The surface this binder covers on bacterial Cu-Zn superoxide dismutase is mostly loops, with a little helix, and mixes acidic side chains with glycines, prolines and small polar residues. The binder is a 65-residue minibinder that faces it with β-strands.

Target sequence: MKLTLITFSLILFAGCAEQNNMNHQTEAENADFYELVTVLHPTMGSQAEGVVRFYQTDEGIRVVAEISQLEPNSAHGFHIHEFGDCTAPDGTSAGGHFDPHDQPHAGPEDDERHVGDMGNLVADENGIADIDYVDPVLSFTGEDSILGRGVIVHAGEDDLESQPTGDAGARLACGVIGVAQSE

Starting binder: MTERKTLKSKEEVKELMKDFEITNEHEFDYFIEADAKDEDGRYVNIAAYYDELTDTFKMILSYQN

Predicted starting complex, target first:
Amino acid sequence: MKLTLITFSLILFAGCAEQNNMNHQTEAENADFYELVTVLHPTMGSQAEGVVRFYQTDEGIRVVAEISQLEPNSAHGFHIHEFGDCTAPDGTSAGGHFDPHDQPHAGPEDDERHVGDMGNLVADENGIADIDYVDPVLSFTGEDSILGRGVIVHAGEDDLESQPTGDAGARLACGVIGVAQSE
Amino acid sequence: MTERKTLKSKEEVKELMKDFEITNEHEFDYFIEADAKDEDGRYVNIAAYYDELTDTFKMILSYQN
């Protein structure tokens, strides 16, 4: 009698209206870390701009980007920098590559690399670079978390060997990595 | 390891940079970026810029072990 009424109220409930909504919405806050994004703005003297999106997958972080207004048929260093700080007109306020493990600069396919070592963008004949790859090193959490860090597109090609930056040259675009709105 | 310095001018940045072996440098009126080695042979990226809000130069030294 009392048990039936209480059970019905709790089932009606908590699991359905209040408990499930609040708990599932709290756990769905983990979905805020399933996608990160940055809008790349040109530095002084550049027109390079674009968007980089990062998606959590079972195989690592999928990086999807389109950058435009690059020199046609050119390669450009593409890195995550330590500071999400694009206040300097040339992007120098972002500091150096994001390297929490004190590793040498390398390419994205190397075992020892900066966490931020995403290699090169390659612009087509229209000055547009597109990438879509899965990076096994990037992370949304812990010491390797890219959230709140900076993304820089460089003027020159990253040679994937020269220390500490791959000799990639000036900074053409800068953006801060934030939590993406997603469903 | 990252070190940050606040300096009064670009000339003070360049004076401090004399303590490093510069391997690559890009310089404009209001900013300097360089790759270098310190006296112990550690690789370092030097990023320095004029901060309008404080009327100073900021210098970020990003060391690699």

Every structure and binding change here comes from a model's prediction of the interface, not from measurement. Each round makes substitutions in the template, the best design so far.

## Round 1: N45E+N65R

The binder's Asn45 rests against target Thr165, and its Asn65 hydrogen-bonds to target Asp102. Is N45E+N65R predicted to bind more strongly than the template, or more weakly?

Far more weakly. The model finds no reliable placement for it. Two new charges may disrupt contacts suited to neutral amides, though neither can be blamed alone.

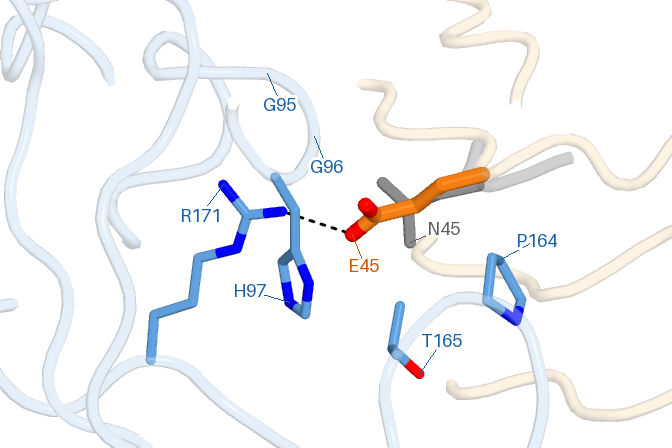
N45E near target Thr165 and Arg171, with the old side chain gray, the new one orange and target residues blue. The close-ups each come from a single predicted structure, whose polar contacts are dashed; only those that persist from model to model count as bonds in the text.

## Round 2: F31M+Y49N

Binder Phe31 lies against target Asp90, while Tyr49 covers target Ala88, Thr92 and Ser93. Is F31M+Y49N expected to bind worse than the template?

Yes, much worse, and its modelled position becomes uncertain. Removing both aromatic rings probably takes away too much packing surface.

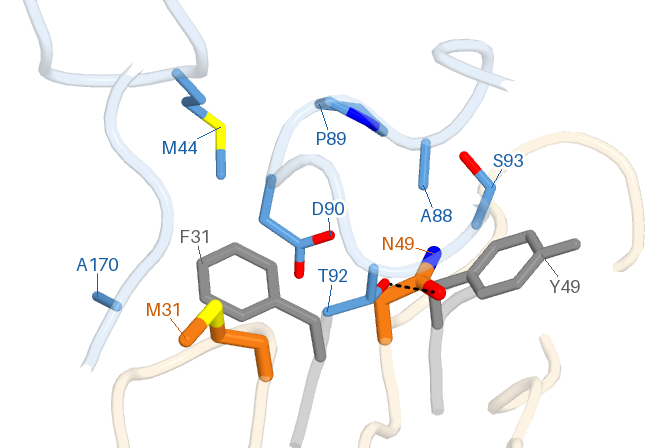
F31M+Y49N beside target Ala88, Asp90, Thr92 and Ser93.

## Round 3: F28N+E33D

Binder Phe28 has no consistent target contact, and Glu33 forms a salt bridge with target Arg171. How does predicted binding shift, if at all, with F28N+E33D?

It shifts upward, and this variant becomes the template. Asn28 only grazes target Met44. Asp33 keeps the salt bridge, and both it and binder Phe31 now touch target Thr92. The shorter acid may allow a closer fit, although Asn28 could also contribute.

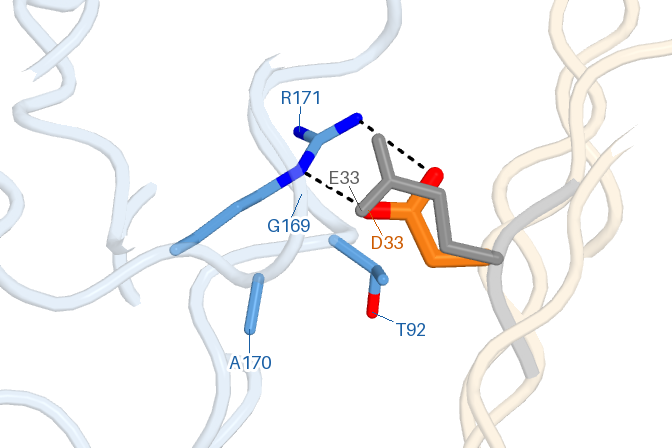
E33D with target Thr92 and Arg171.

## Round 4: D33Y+I60L

Binder Asp33 meets target Thr92 and Arg171, and Ile60 sits against target Phe83, Ser93 and Gly95. Would you agree that D33Y+I60L should outdo the template?

The prediction disagrees: it binds far worse, with no dependable docking. Tyrosine cannot form the salt bridge, and leucine branches differently from isoleucine. Either could spoil the fit.

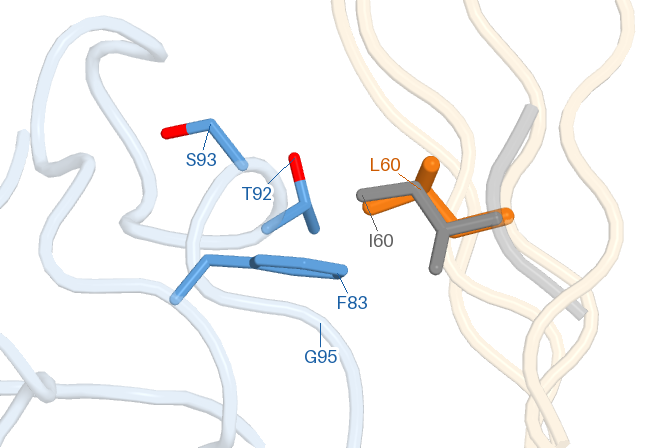
I60L beside target Phe83, Ser93 and Gly95.

## Round 5: H26Q+Q64S

Binder His26 touches target Gly169. Binder Gln64 hydrogen-bonds to target His114 and Gln163 and leans on Pro164. Does H26Q+Q64S make a stronger predicted binder, or a weaker one?

A stronger one, which becomes the template. Gln26 reaches target Ala170 as well as Gly169. Ser64 bonds to target His114 and the Gln103 backbone, while binder Asn65 gains packing against target Asp102. Serine may let the strand's end settle closer, but the two substitutions are not separated here.

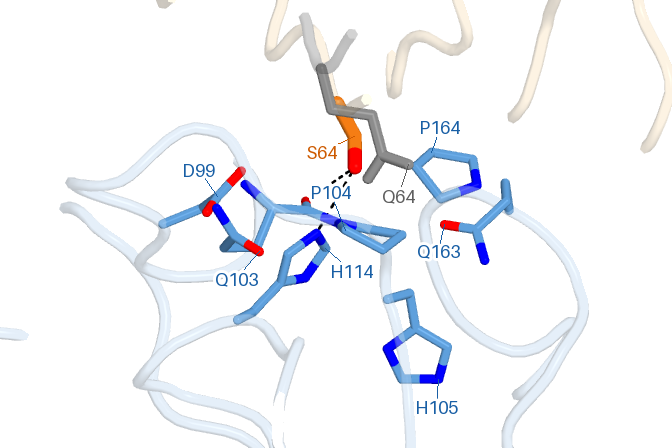
Q64S among target Gln103, His114, Gln163 and Pro164.

## Round 6: A47Y+S64E

Binder Ala47 touches target Thr92, and Ser64 bonds to target Gln103 and His114. Is A47Y+S64E predicted to be worse than the template?

Yes, by a wide margin, and no trustworthy complex emerges. Tyrosine may be too large for alanine's space, and glutamate may be unwelcome near target Asp99.

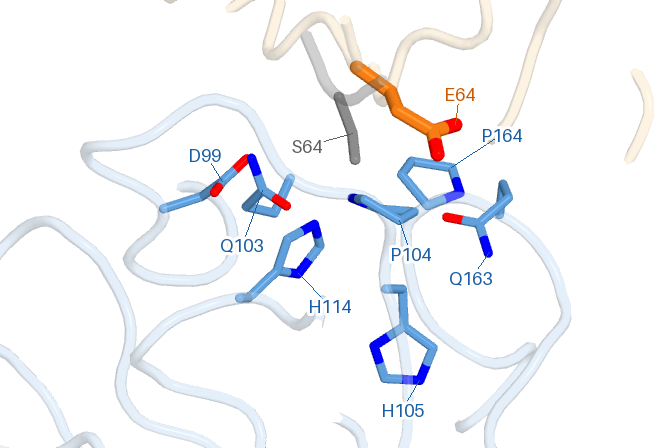
S64E near target Asp99, Gln103 and His114.

## Round 7: A47V+Y49E

Binder Ala47 and Tyr49 share target Thr92, and the tyrosine also covers Ala88 and Ser93. Which way, if either, does A47V+Y49E move computed binding?

Sharply downward. Val47 still touches Thr92, but Glu49 retains only Ala88. Binder Phe31 and Asp33 lose Thr92, and binder Asn45 loses a hydrogen bond that the template makes to target Arg171. Trading a ring for an acid on this acidic patch probably loosens the neighboring contacts, and valine's bulk may add strain.

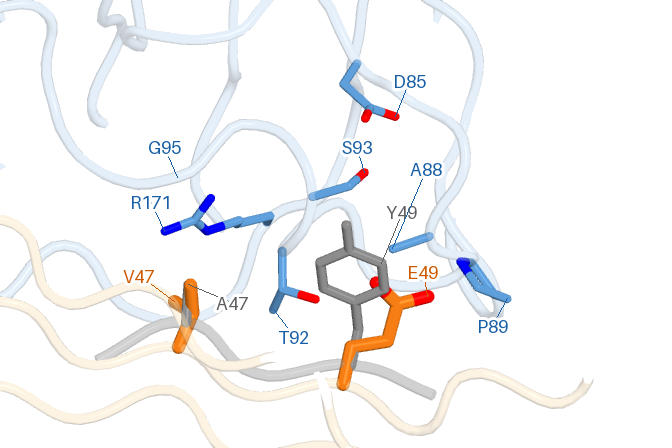
A47V+Y49E with target Ala88, Thr92 and Ser93.

## Round 8: F31K+V44M

Binder Phe31 lies across target Asp90 and Thr92, while Val44 only brushes target Pro164. Suppose someone says F31K+V44M improves on the template. Do you agree?

The model does not: predicted binding is worse. Lys31 keeps both contacts and adds a salt bridge to Asp90, and the binder's Met44 remains marginal. These contacts do not explain the decline, so an extra salt bridge is no guarantee of improvement.

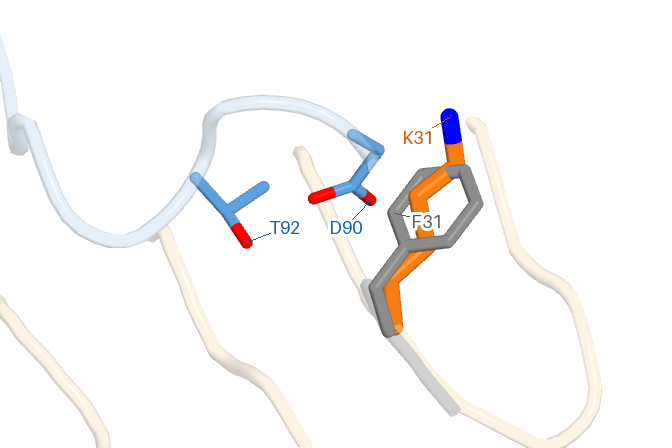
F31K beside target Asp90 and Thr92.

## Round 9: Y43E+Y49R

Binder Tyr43 rests on target Gln163 and Pro164, and Tyr49 on target Ala88, Thr92 and Ser93. Should we expect Y43E+Y49R to be stronger than the template, or weaker?

Far weaker in the prediction, which cannot settle on a bound arrangement. Flexible, charged side chains seem poor replacements for these broad rings.

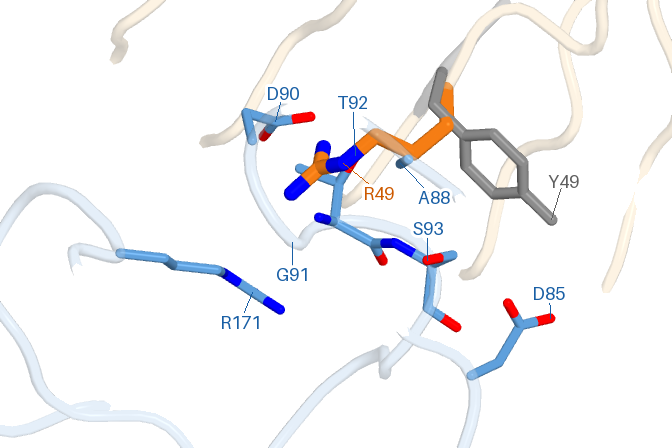
Y49R, overlaid on the template's pose, near target Ala88, Asp90, Thr92 and Ser93.

## Round 10: D35F+N65S

Binder Asp35 touches target Pro164 and hydrogen-bonds to Thr165, while binder Asn65 bonds to the backbone of target Asp102. Is modelled binding worse with D35F+N65S?

Yes, far worse, and the binder's placement is uncertain. Phenylalanine adds bulk and cannot supply aspartate's hydrogen bond, while serine may fit Asp102 less well.

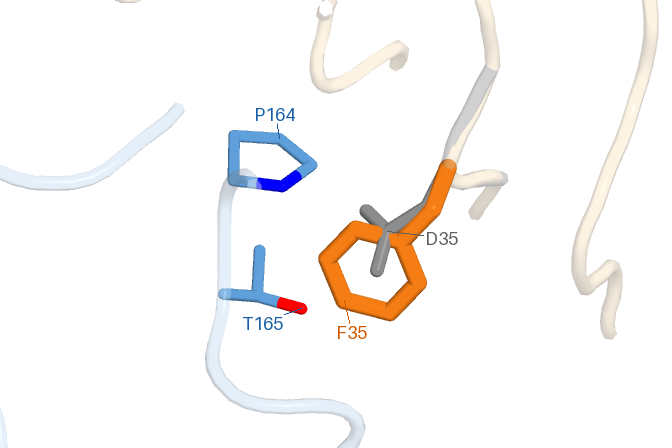
D35F, overlaid on the template's pose, beside target Pro164 and Thr165.

## Round 11: D33S+A47I

Binder Asp33 pairs with target Arg171 and, like binder Ala47, touches target Thr92. What happens to predicted binding with D33S+A47I?

It falls steeply. Ile47 reaches target Gly95 as well as Thr92, but Ser33 makes no lasting contact. Binder Gln26, Asn45 and Ile60 lose their respective links to target Ala170, Arg171 and Ser93. The missing salt bridge may be responsible, or isoleucine may prop the sheet away.

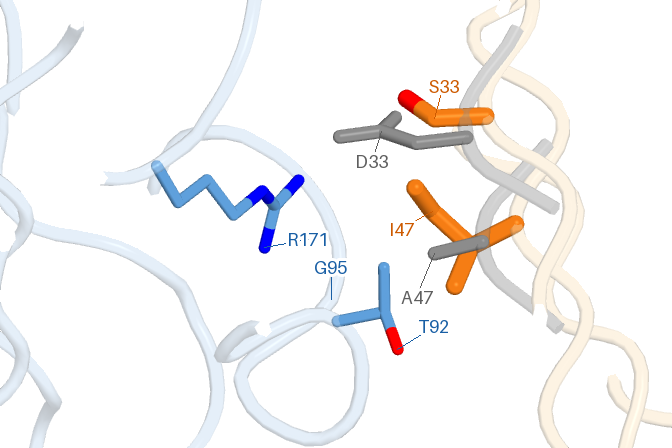
D33S+A47I with target Thr92, Gly95 and Arg171.

## Round 12: D33Q+D35E

Binder Asp33 meets target Thr92 and Arg171, and Asp35 meets target Pro164 and Thr165. Would you accept the claim that D33Q+D35E beats the template?

The prediction rejects it: binding is much worse. Gln33 hydrogen-bonds to target Arg171 and the Gly169 backbone, but the salt bridge is gone, as is binder Asn45's bond to Arg171. Glu35 keeps aspartate's contacts while approaching target Asp167. Lost attraction and new repulsion may both matter.

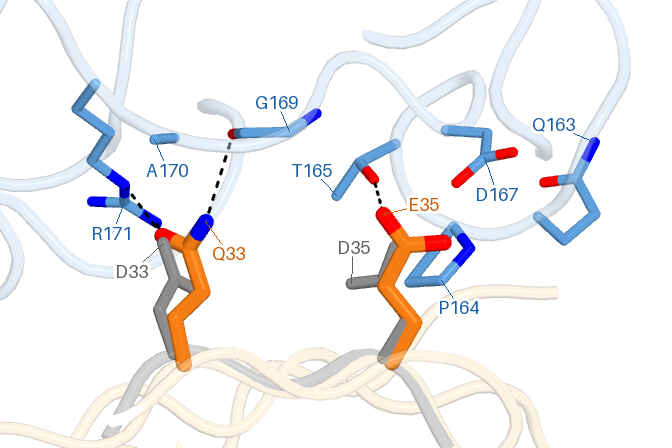
D33Q+D35E near target Thr165, Asp167, Gly169 and Arg171.

## Round 13: A48N+S64Q

Binder Ala48 scarcely reaches target Thr92, and Ser64 bonds to target Gln103 and His114. Is A48N+S64Q computed to be stronger than the template, or weaker?

Weaker. Asn48 remains peripheral. Gln64 keeps His114 and touches target Pro164 but gives up the Gln103 backbone bond, and binder Phe31 loses Thr92. This reversal suggests that serine suits position 64, though Asn48 may have a cost of its own.

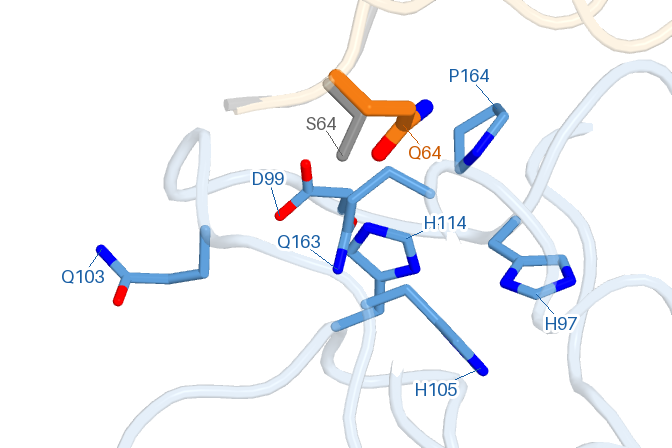
S64Q among target Gln103, His114 and Pro164.

## Round 14: F31Q+D33E

Binder Phe31 touches target Asp90, binder Asp33 pairs with target Arg171, and both contact target Thr92. Is F31Q+D33E a poorer predicted binder than the template?

Yes, it is poorer. Gln31 hydrogen-bonds to Asp90 and Glu33 preserves the salt bridge, but neither touches Thr92, and binder Asn45 loses its bond to Arg171. The new polar contact apparently fails to repay those losses.

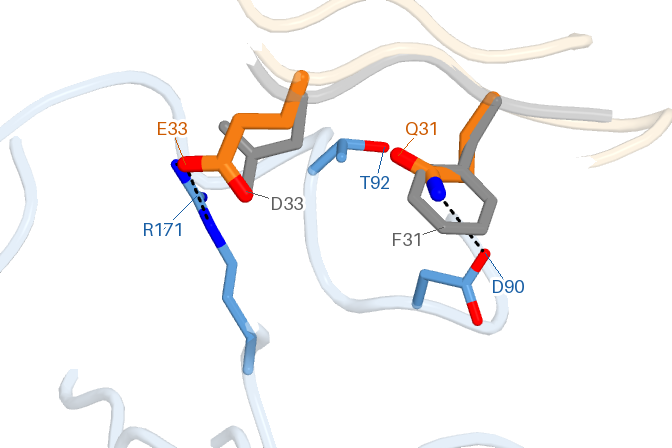
F31Q+D33E with target Asp90, Thr92 and Arg171.

## Round 15: D35E+I60V

Binder Asp35 sits against target Pro164 and Thr165, and Ile60 against target Phe83, Ser93 and Gly95. How, if at all, does D35E+I60V shift modelled binding?

Far downward. Glu35 adds a hydrogen bond to the backbone of target Asp167 but again brings like charges together. Val60 only skims Phe83 and Gly95. Repulsion and thinner packing are both plausible causes.

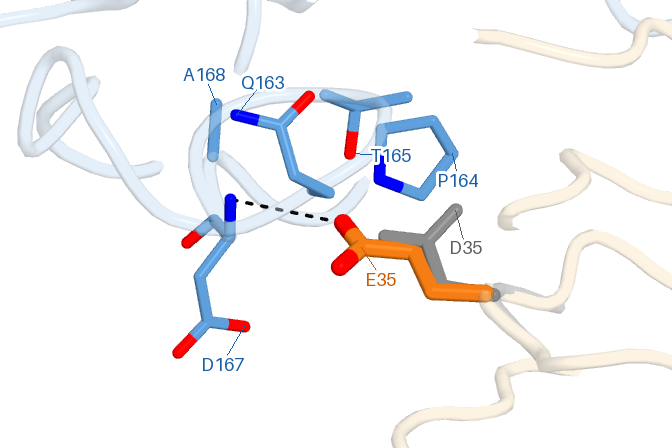
D35E beside target Pro164, Thr165 and Asp167.

## What this surface asks of a binder

The best design is the template from round 5, carrying H26Q+F28N+E33D+Q64S. It is predicted to bind far better than the starting binder, with a confidently modelled interface.

Final binder: MTERKTLKSKEEVKELMKDFEITNEQENDYFIDADAKDEDGRYVNIAAYYDELTDTFKMILSYSN

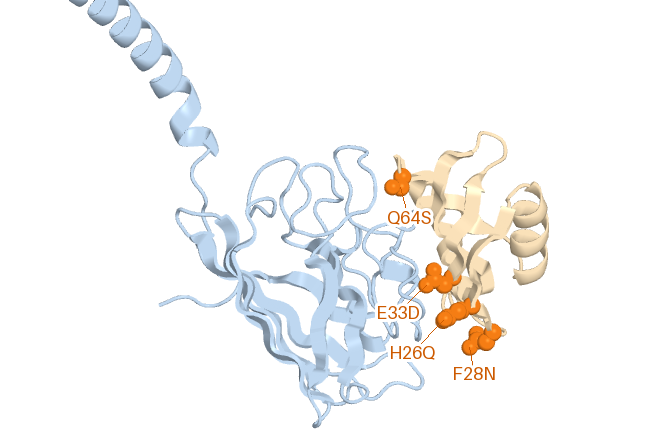
The final complex, with the target pale blue, the binder pale orange and side chains that differ from the start as orange spheres.

Because the substitutions come in pairs, preferences at single positions remain inferences. Around target Thr92, the predictions favor aromatic rings at binder positions 31 and 49 and a small alanine at 47. They favor short acids at 33, to pair with target Arg171, and at 35, to bond with target Thr165 without crowding Asp167. Isoleucine suits position 60 against target Phe83, as tyrosine suits 43 against target Pro164.

Neutral polar side chains complete the favored interface: binder Gln26 at target Gly169 and Ala170, Asn45 at target Thr165 and Arg171, Ser64 at target Gln103 and His114, and Asn65 at target Asp102. Binder Thr2, Arg4 and Asn24 also make contacts, but no round tests them.

The predictions disfavor designs that remove the contacting rings, enlarge positions 35 or 47, neutralize position 33, or put charges in place of the neutral contacts. On this surface, they tend to favor keeping close packing over adding one more hydrogen bond or salt bridge.